Mutating an antibody Fv against a Bacillus phage protein

The target, a phage protein from Bacillus: MNIIEQLYDEIHSPKITPHDLLRNVKLDNYLSIDFKYQDNFLIATSTCLVDKKIATFTYSFQNDKLISLKSIYDGEENEVYNRDEEIQRYYKKAKNLIYSESTAVV

The starting Fv, numbered sequentially along each chain: VH: EVQLVESGGGLVQPGGSLRLSCAASGFTLSSYAMHWVRQAPGKGLEWVASIMPGVLLTSYADSVKGRFTISADTSKNTAYLQMNSLRAEDTAVYYCARGFIPFQSPSKGNGLLYWGQGTLVTVSS VL: DIQMTQSPSSLSASVGDRVTITCRASQSGSNNKVAWYQQKPGKAPKLLIYSTSNLQSGVPSRFSGSRSGTDFTLTISSLQPEDFATYYCQQDLIPGILTFGQGTKVELK

The predicted pose of the binder on its target:
């Protein structure tokens, strides 16, 4: 996949869906999941047992696309996925490629 | 005792497909990230793909994105790498590996402690 | 776009020598942590150092890791015959995205 196709895919691909997430309830370490709809986002909050400690995951969906995923585990919060940051990462790659091709012609 | 066993390697023509398996034992797959790392003959290590089965999140190296799909079957404690549209440059030994808990702060650990022995994929006419 | 630049690509050394291998991140990772691996021909990589400076269990104390700015260093204080191998550094950019250095082959002089 070239960089423009990768950018298109990141903008449009759902990454995961709420339906995919529901299959996770069968996992041995899975304790609970809650869904709520708020401000045009579907928010899923799951609680899992990871290495005998509680982990909390917050999924934010819009238009059936994953927008962000955050974790809280062992007293620390981490952002596991952010769609805007991934789109910006691919934008930066595409811009650098275009600049490189422009300077090569000069 | 943690063990990872890769299988499914072989000879395949360019444009072909192959599915690799990584059978895990000694830990619950859903609690960890699983990684595929490849090594072309005489070359260095190249990260290919990762999956966090507990949250269904996947990541891919730019070189394989759109062609490879990582997945997991937690009921079989097994990860998979579906490789489509194979090219000669995909020829490598493919390792699966497990690291530290992926949801911990990076300050608490990184690195791949457990590796399989690898499975060879050869893409040739 | 993130890459680990590892140097040197190879070196020749004698038993007893002090060996230093360096990795530089192309940009600061969020965690600034590096792992180091040893690999011998036909074998899977073996974790030596995790989180920049922590010695993995069962790894000899002659191996150490350190950091200065964006430079990460693996040091073998007194090279032994079993240490002739290829060494790799590795960084996590974000959870689930990994980057390896190109490798450093340590050969007998």
């Amino acid at each position: 996949m070239n960089i423009i196709e990768q950018l298109y895919d990141e903008i449009h691909s759902p990454k995961i869906t709420p339906h995919d997430l529901l299959r996770n309830v069968k996992l041995d370490n899975y304790l609970s999941i809650d869904f709520k709809y708020q401000d045009n986002f579907l928010i899923a909050t799951s609680t899992c047992l990871v290495d005998k400690k509680i982990a909390t995951f917050t999924y934010s969906f819009q238009n059936d696309k994953l927008i962000s995923l955050k974790s809280i585990y062992d007293g620390e919060e981490n952002e596991v996925y952010n769609r805007d940051e991934e789109i910006q990462r691919y934008y930066k790659k595409a811009k650098n490629l275009i600049y490189s091709e422009s300077t090569a012609v000069v | 005792e943690v063990q990872l066993v890769e299988s499914g390697g072989g000879l395949v023509q360019p444009g072909g497909s192959l599915r690799l398996s990584c059978a895990a034992s000694g830990f619950t797959l859903s609690s960890y990230a699983m990684h595929w790392v490849r090594q072309a003959p005489g070359k260095g290590l190249e990260w290919v793909a990762s999956i966090m089965p507990g949250v269904l999140l996947t990541s891919y190296a730019d070189s394989v994105k759109g062609r490879f799909t990582i997945s997991a079957d937690t009921s079989k404690n097994t990860a998979y790498l579906q490789m489509n549209s194979l090219r000669a440059e995909d020829t490598a030994v493919y390792y699966c590996a497990r690291g530290f808990i992926p949801f911990q702060s990076p300050s608490k650990g990184n690195g791949l402690l457990y590796w399989g022995q690898g499975t060879l994929v050869t893409v040739s006419s | 776009d993130i890459q680990m630049t590892q140097s040197p690509s190879s070196l020749s050394a004698s038993v007893g020598d002090r060996v230093t291998i360096t990795c530089r991140a192309s940009q600061s990772g969020s965690n600034n942590k590096v792992a180091w691996y040893q690999q011998k021909p036909g074998k899977a990589p073996k974790l030596l150092i995790y989180s920049t400076s922590n010695l993995q269990s069962g790894v000899p104390s002659r191996f150490s890791g350190s950091r200065s700015g964006t430079d990460f260093t693996l040091t073998i204080s007194s090279l032994q015959p079993e240490d002739f191998a290829t060494y790799y550094c590795q960084q996590d950019l974000i959870p689930g995205i990994l980057t390896f250095g190109q490798g450093t082959k340590v050969e007998l002089k």

All structures and effects here are computed rather than measured, with each outcome resting on how a prediction model rates the interface.

1. Heavy-chain P106Y replaces a CDR-H3 proline that only grazes target Asn78. The variant ranks higher and becomes the working design. The tyrosine itself just brushes target Asn78 and Glu79, while light-chain Ile94 gains contact with target Glu86 and heavy-chain Ile101 loses target Val50. These contacts hardly explain the gain; removing the proline may let the loop settle differently.

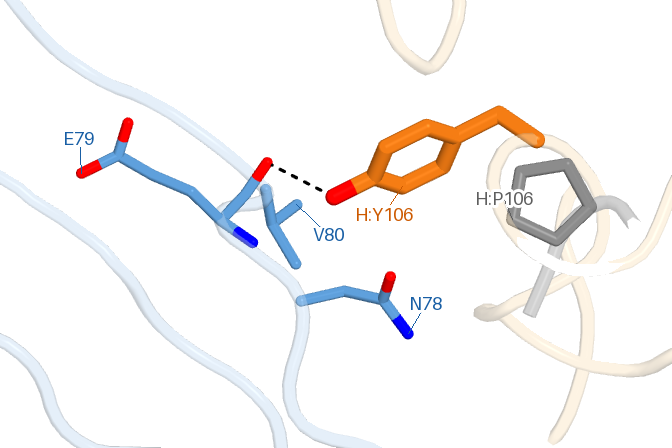
Heavy-chain P106Y near target Asn78, Glu79 and Val80, with the old side chain gray, the new one orange and target residues blue. Dashes in these pictures mark polar contacts in a single prediction; the text counts only contacts that most of the models share.

2. In CDR-H2, heavy-chain L56F changes a leucine that lies against target Asp20, Leu21 and Asn24. Predicted affinity is lower, so the leucine stays. The phenylalanine touches target Ile16 and Asn24 but gives up Asp20 and Leu21, and heavy-chain Thr74 comes away from target Leu27. The flat ring probably fits this spot less well than a branched aliphatic side chain.

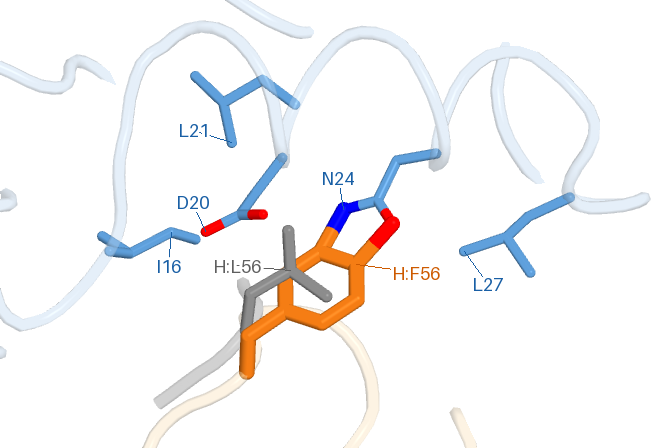
Heavy-chain L56F among target Ile16, Asp20, Leu21, Asn24 and Leu27.

3. Heavy-chain T28D+L56D puts aspartates in place of a CDR-H1 threonine with no consistent target contact and that same leucine. The pair is predicted to be severely damaging and is dropped. The model cannot place this variant reliably, so there are no new contacts to read. Burying a carboxylate beside target Asp20 and Leu21 is a plausible cause, though the two mutations are not separated.

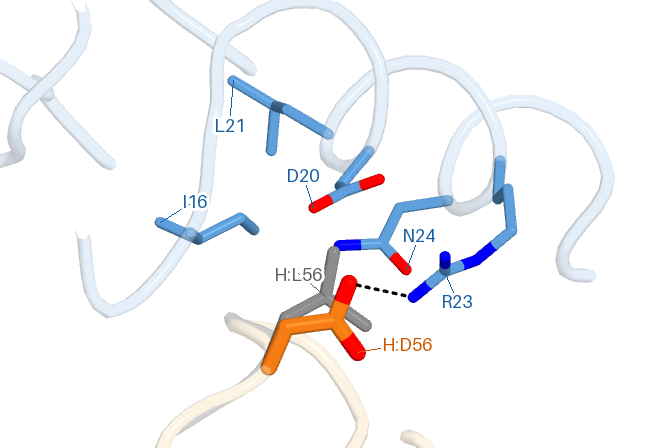
Heavy-chain L56D with target Ile16, Asp20, Leu21, Arg23 and Asn24.

4. This step makes heavy-chain S30W+G54L. Ser30 in CDR-H1 touches target Leu27 and hydrogen-bonds to Asn29, while Gly54 in CDR-H2 bonds through its backbone to target Asn24 and Tyr30. The variant ranks far higher, and both mutations join the working design. The tryptophan rests on target Leu27 and Asn29; the leucine keeps the bond to target Asn24 and reaches Cys48 and Phe57. Heavy-chain Phe103 also gains a backbone hydrogen bond to target Asn78, and light-chain Ile94 leaves target Glu86. Covering a hydrophobic patch that glycine cannot reach is an attractive explanation, but this step alone cannot divide the credit.

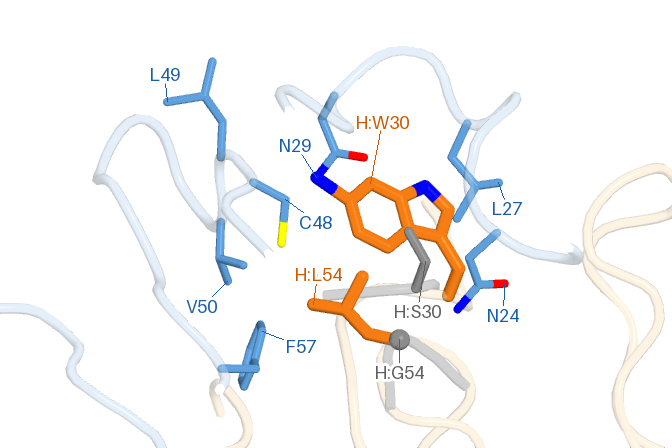
Heavy-chain S30W+G54L with target Asn24, Leu27, Asn29, Cys48 and Phe57.

5. Heavy-chain L54I+F103V alters two residues that share target Phe57. Leu54 also touches target Cys48, and Phe103 in CDR-H3 makes backbone hydrogen bonds to target Ser71 and Asn78. Predicted affinity is about the same, and neither mutation is kept. The isoleucine reproduces the leucine's contacts, and the valine lies against target Phe57 and Tyr73. Farther off, heavy-chain Asp62 and light-chain Ile97 gain packing with target Lys93 and Arg89, respectively. The patch around target Phe57 seems to accept more than one hydrophobic shape.

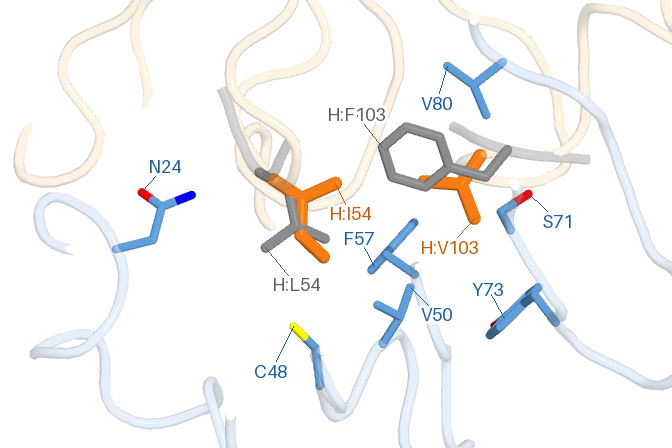
Heavy-chain L54I+F103V with target Asn24, Cys48, Phe57, Ser71 and Tyr73.

6. Heavy-chain F103I changes only the phenylalanine that meets target Phe57, Ser71 and Asn78. It ranks level with the working design, which stays as it is. The isoleucine makes no lasting target contact, while light-chain Ile94 regains target Glu86. The aromatic ring therefore appears dispensable, however well placed it looks.

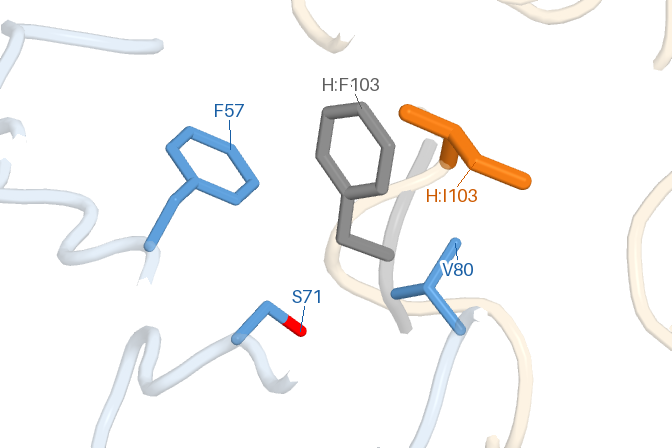
Heavy-chain F103I near target Phe57, Ser71 and Val80.

7. W30S+I94L involves both chains. Heavy-chain Trp30 lies on target Leu27 and Asn29, and light-chain Ile94, in CDR-L3, skims target Glu86 and Arg89. The combination is predicted to be tolerated, without benefit, and is set aside. The serine still touches target Leu27, and the leucine stays at the fringe near target Glu85, Glu86 and Arg89. Unless the light-chain mutation hides a loss, this points to heavy-chain Leu54 as the main source of the gain in step 4.

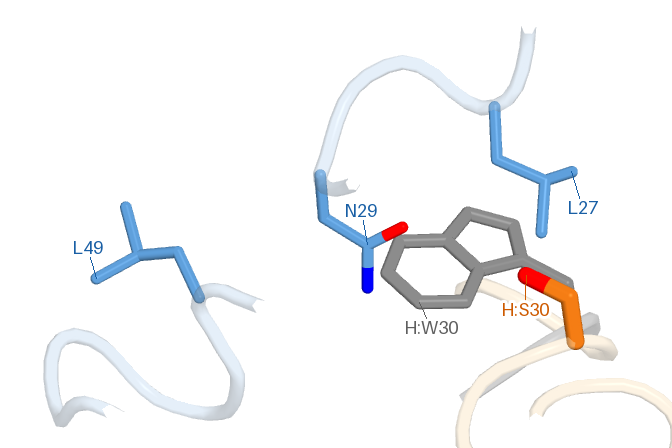
Heavy-chain W30S beside target Leu27, Asn29 and Leu49.

8. Heavy-chain S31T adds a methyl group to a CDR-H1 serine in glancing contact with target Val50. The ranking hardly moves, and serine is retained. Threonine engages that valine no more closely. In CDR-H3, heavy-chain Ser105 gains a hydrogen bond to target Glu76 as heavy-chain Lys108 loses its salt bridge to it. There is apparently room for the methyl but little for it to bury.

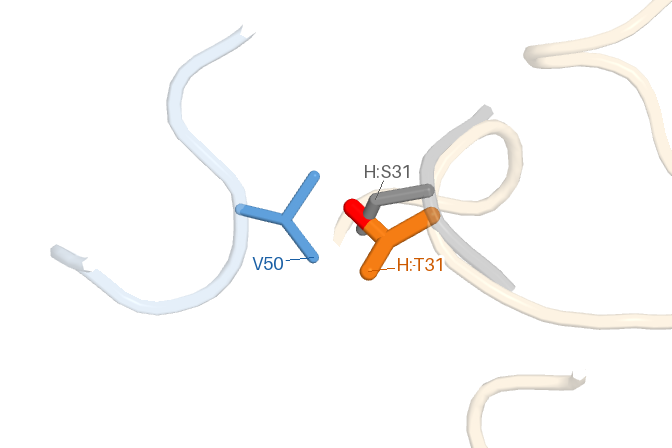
Heavy-chain S31T next to target Val50.

9. Heavy-chain T58D acts on a CDR-H2 threonine whose backbone hydrogen-bonds to target Lys15. By the model, the variant is about as likely to bind, and it is not adopted. Aspartate keeps the bond without forming a salt bridge to the lysine, and heavy-chain Trp30 picks up a hydrogen bond to target Asn29. A contact made through the main chain is presumably indifferent to this swap.

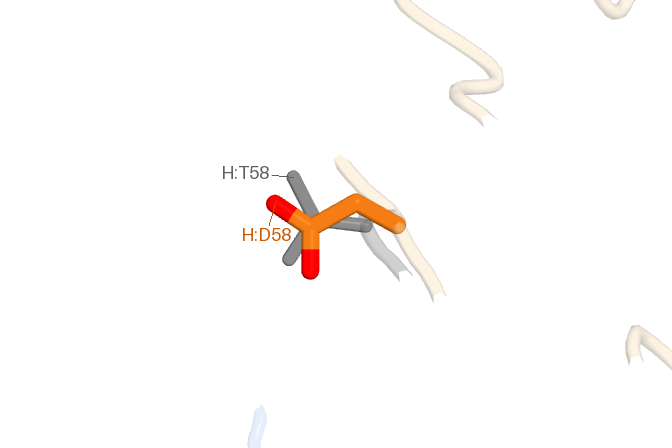
Heavy-chain T58D, with no target residue near enough to be drawn.

10. In CDR-H3, heavy-chain Q104Y replaces a glutamine that leans on target Tyr73. Predicted affinity is essentially unchanged, so the glutamine remains. The new ring does not stack on target Tyr73 and only grazes Asn78, which suggests that the original contact contributes little.

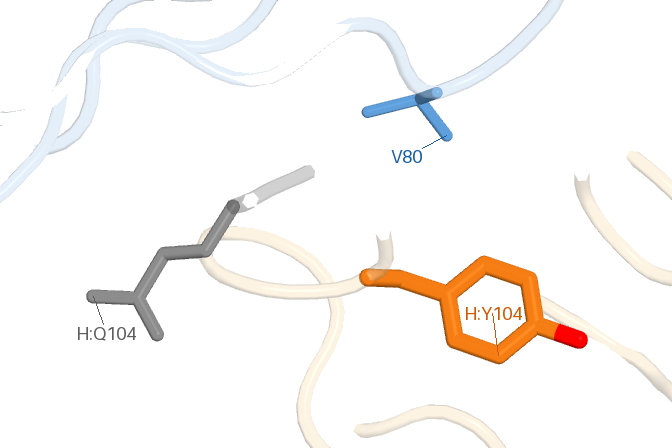
Heavy-chain Q104Y near target Val80, with the old binder superposed on the new pose.

11. Heavy-chain I101L moves the branch point of a CDR-H3 side chain that touches target Asp51 and Tyr73. The mutation is predicted to be tolerated but brings no advantage, and it is left out. Leucine sits against target Val50 instead, probably trading one modest contact for another of similar worth.

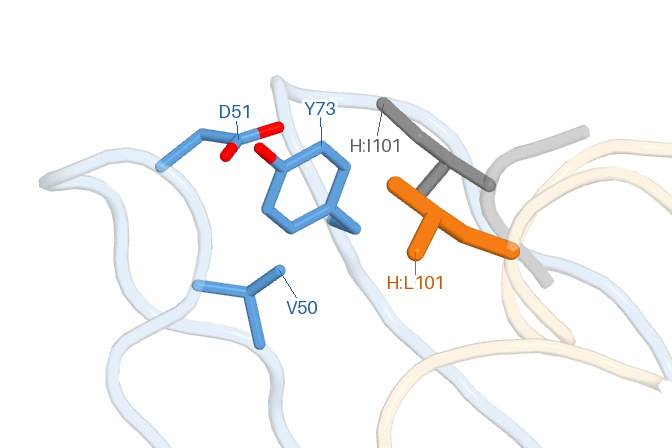
Heavy-chain I101L with target Val50, Asp51 and Tyr73.

12. Heavy-chain S31R puts a long, charged side chain where serine lightly brushes target Val50. By the model, this variant is far less likely to bind, and it is discarded. No dependable pose emerges, so the reason is conjecture. Since serine and threonine both fit, arginine may be too large here, or costly to desolvate beside the valine.

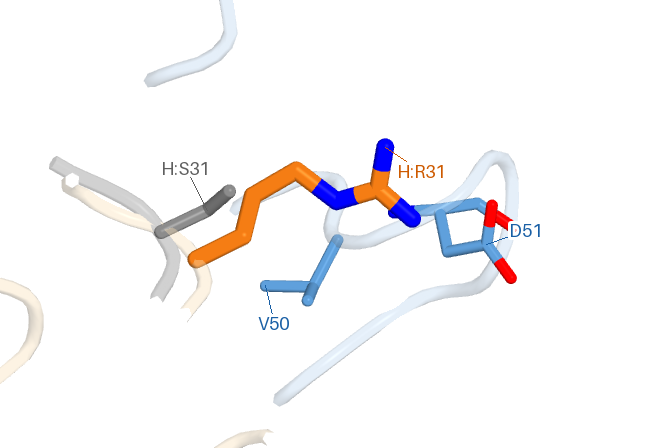
Heavy-chain S31R near target Val50 and Asp51, with the variant superposed on the earlier design's pose.

13. Heavy-chain P53V replaces a CDR-H2 proline whose backbone hydrogen-bonds to target Asn24. The mutation is predicted to strengthen binding and enters the working design. Valine keeps that bond and adds no contact of its own, while heavy-chain Trp30 exchanges packing against target Asn29 for a hydrogen bond. The contacts leave the gain largely unexplained; a loop freed from the proline ring may seat its neighboring residues better.

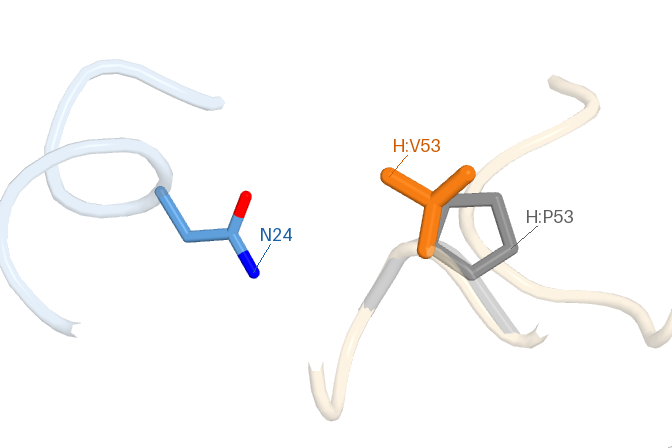
Heavy-chain P53V beside target Asn24.

14. Heavy-chain M52W+L54G changes two CDR-H2 residues: a methionine just within reach of target Val80, and the leucine on target Cys48 and Phe57. The variant ranks far lower and is not carried forward. Tryptophan does settle against target Val80, and glycine preserves the backbone bond to target Asn24, but the packing on Cys48 and Phe57 is gone. Light-chain Asp1 also loses its packing with target Arg89. Uncovering the hydrophobic patch is the likely cost, in line with steps 4 and 7, although the bulky tryptophan may contribute.

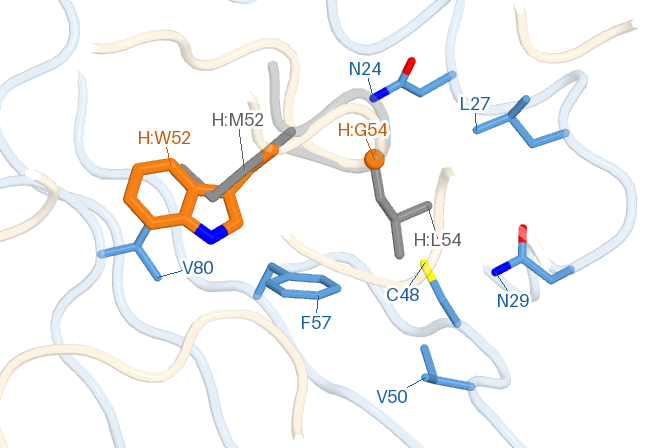
Heavy-chain M52W+L54G with target Asn24, Cys48, Phe57 and Val80.

15. Heavy-chain V53L lengthens the valine whose backbone bonds to target Asn24. It ranks about the same, and the working design keeps valine. Leucine makes the same bond and nothing more. This fits the idea that step 13 owes more to losing proline than to the particular shape of valine.

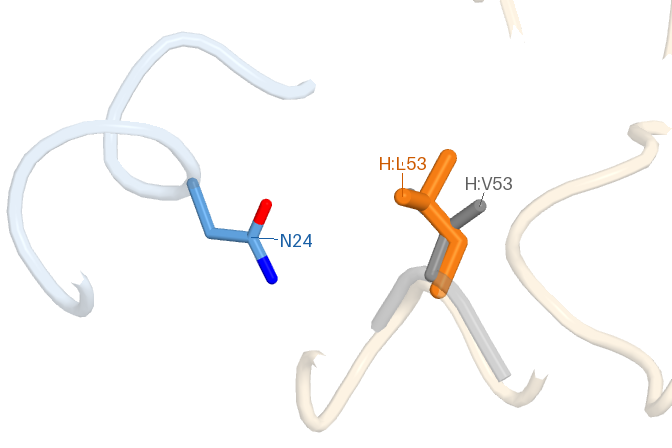
Heavy-chain V53L beside target Asn24.

16. Further along CDR-H2, heavy-chain V55L+L57N changes a valine lying on target Phe57 and Leu69 and a leucine lying on target Lys15 and Leu69. The pair is predicted to weaken binding greatly, so both original residues stay. The Fv shifts on the target. Heavy-chain Leu55 meets target Leu69 and Tyr81 and forms a main-chain hydrogen bond with Ile16, while heavy-chain Asn57 touches and hydrogen-bonds to target Lys15. Heavy-chain Trp30 moves onto target Cys48 and Phe57, and heavy-chain Ser31 onto target Val50. Meanwhile heavy-chain Val53 and Leu54 lose their bonds to target Asn24, and Leu54 leaves target Cys48. The new contacts apparently cannot make up for unseating the loop, and either mutation could be responsible.

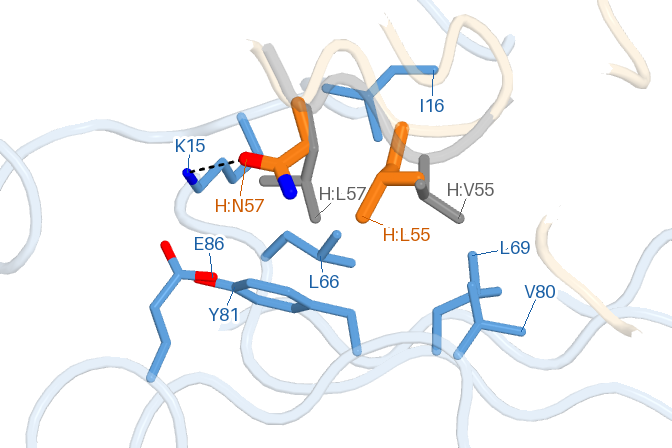
Heavy-chain V55L+L57N with target Lys15, Ile16, Leu69 and Tyr81, the old binder superposed on the new pose.

17. Heavy-chain W30Q replaces the CDR-H1 tryptophan that rests on target Leu27 and hydrogen-bonds to Asn29. Predicted affinity holds about level, and tryptophan is retained. Glutamine contacts both of those residues and hydrogen-bonds to target Asp28, while light-chain Asp1 loses its packing with target Arg89. As step 7 suggests too, this position does not seem to need a large aromatic.

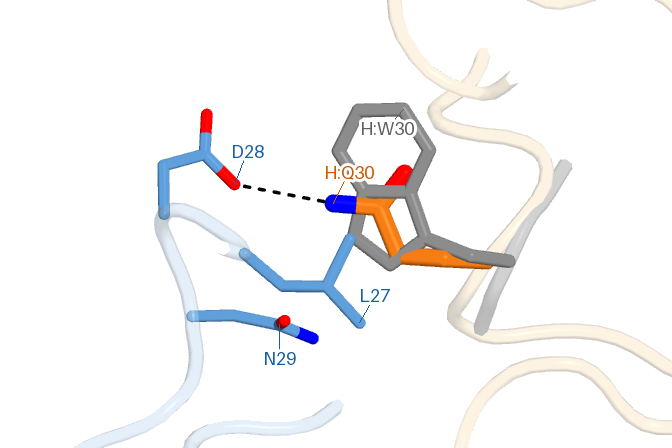
Heavy-chain W30Q with target Leu27, Asp28 and Asn29.

The best design carries heavy-chain S30W+P53V+G54L+P106Y, ranks far higher than the starting Fv and has a confidently predicted interface. Its sequence is: VH: EVQLVESGGGLVQPGGSLRLSCAASGFTLWSYAMHWVRQAPGKGLEWVASIMVLVLLTSYADSVKGRFTISADTSKNTAYLQMNSLRAEDTAVYYCARGFIPFQSYSKGNGLLYWGQGTLVTVSS VL: DIQMTQSPSSLSASVGDRVTITCRASQSGSNNKVAWYQQKPGKAPKLLIYSTSNLQSGVPSRFSGSRSGTDFTLTISSLQPEDFATYYCQQDLIPGILTFGQGTKVELK

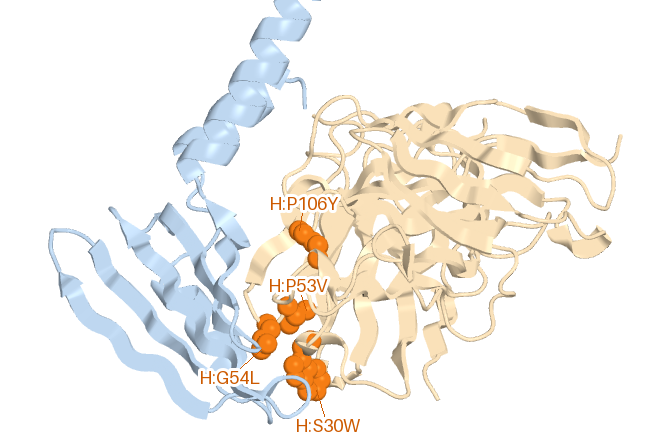
The final complex, with the target pale blue, the Fv pale orange and the side chains that differ from the start as orange spheres.

For this target, the predictions favor an interface built on a hydrophobic CDR-H2. Heavy-chain position 54 does best with leucine or isoleucine over target Cys48 and Phe57, while the backbone at heavy-chain 53 and 54 hydrogen-bonds to target Asn24. Heavy-chain Leu56, against target Ile16, Asp20, Leu21 and Asn24, is preferred to phenylalanine. Heavy-chain Val55 and Leu57, which share target Leu69, are best kept, though they are tested only together. The model also prefers valine or leucine to proline at heavy-chain 53, and tyrosine to proline at heavy-chain 106, perhaps for reasons of loop shape.

Around this core the predictions allow more freedom. Heavy-chain positions 30, 58, 101, 103 and 104 accept the substitutions tried, whereas heavy-chain 31 favors a small residue, serine or threonine. The final model also has salt bridges from heavy-chain Asp62 to target Lys93, heavy-chain Lys108 to target Asp74, and light-chain Asp1 to target Arg89 and Lys93, but no mutation tests their worth directly. The heavy-chain changes to avoid, by the model, are arginine at 31, phenylalanine at 56, and the combinations that put a charge at 56, strip the side chain from 54, or enlarge 55 while making 57 polar.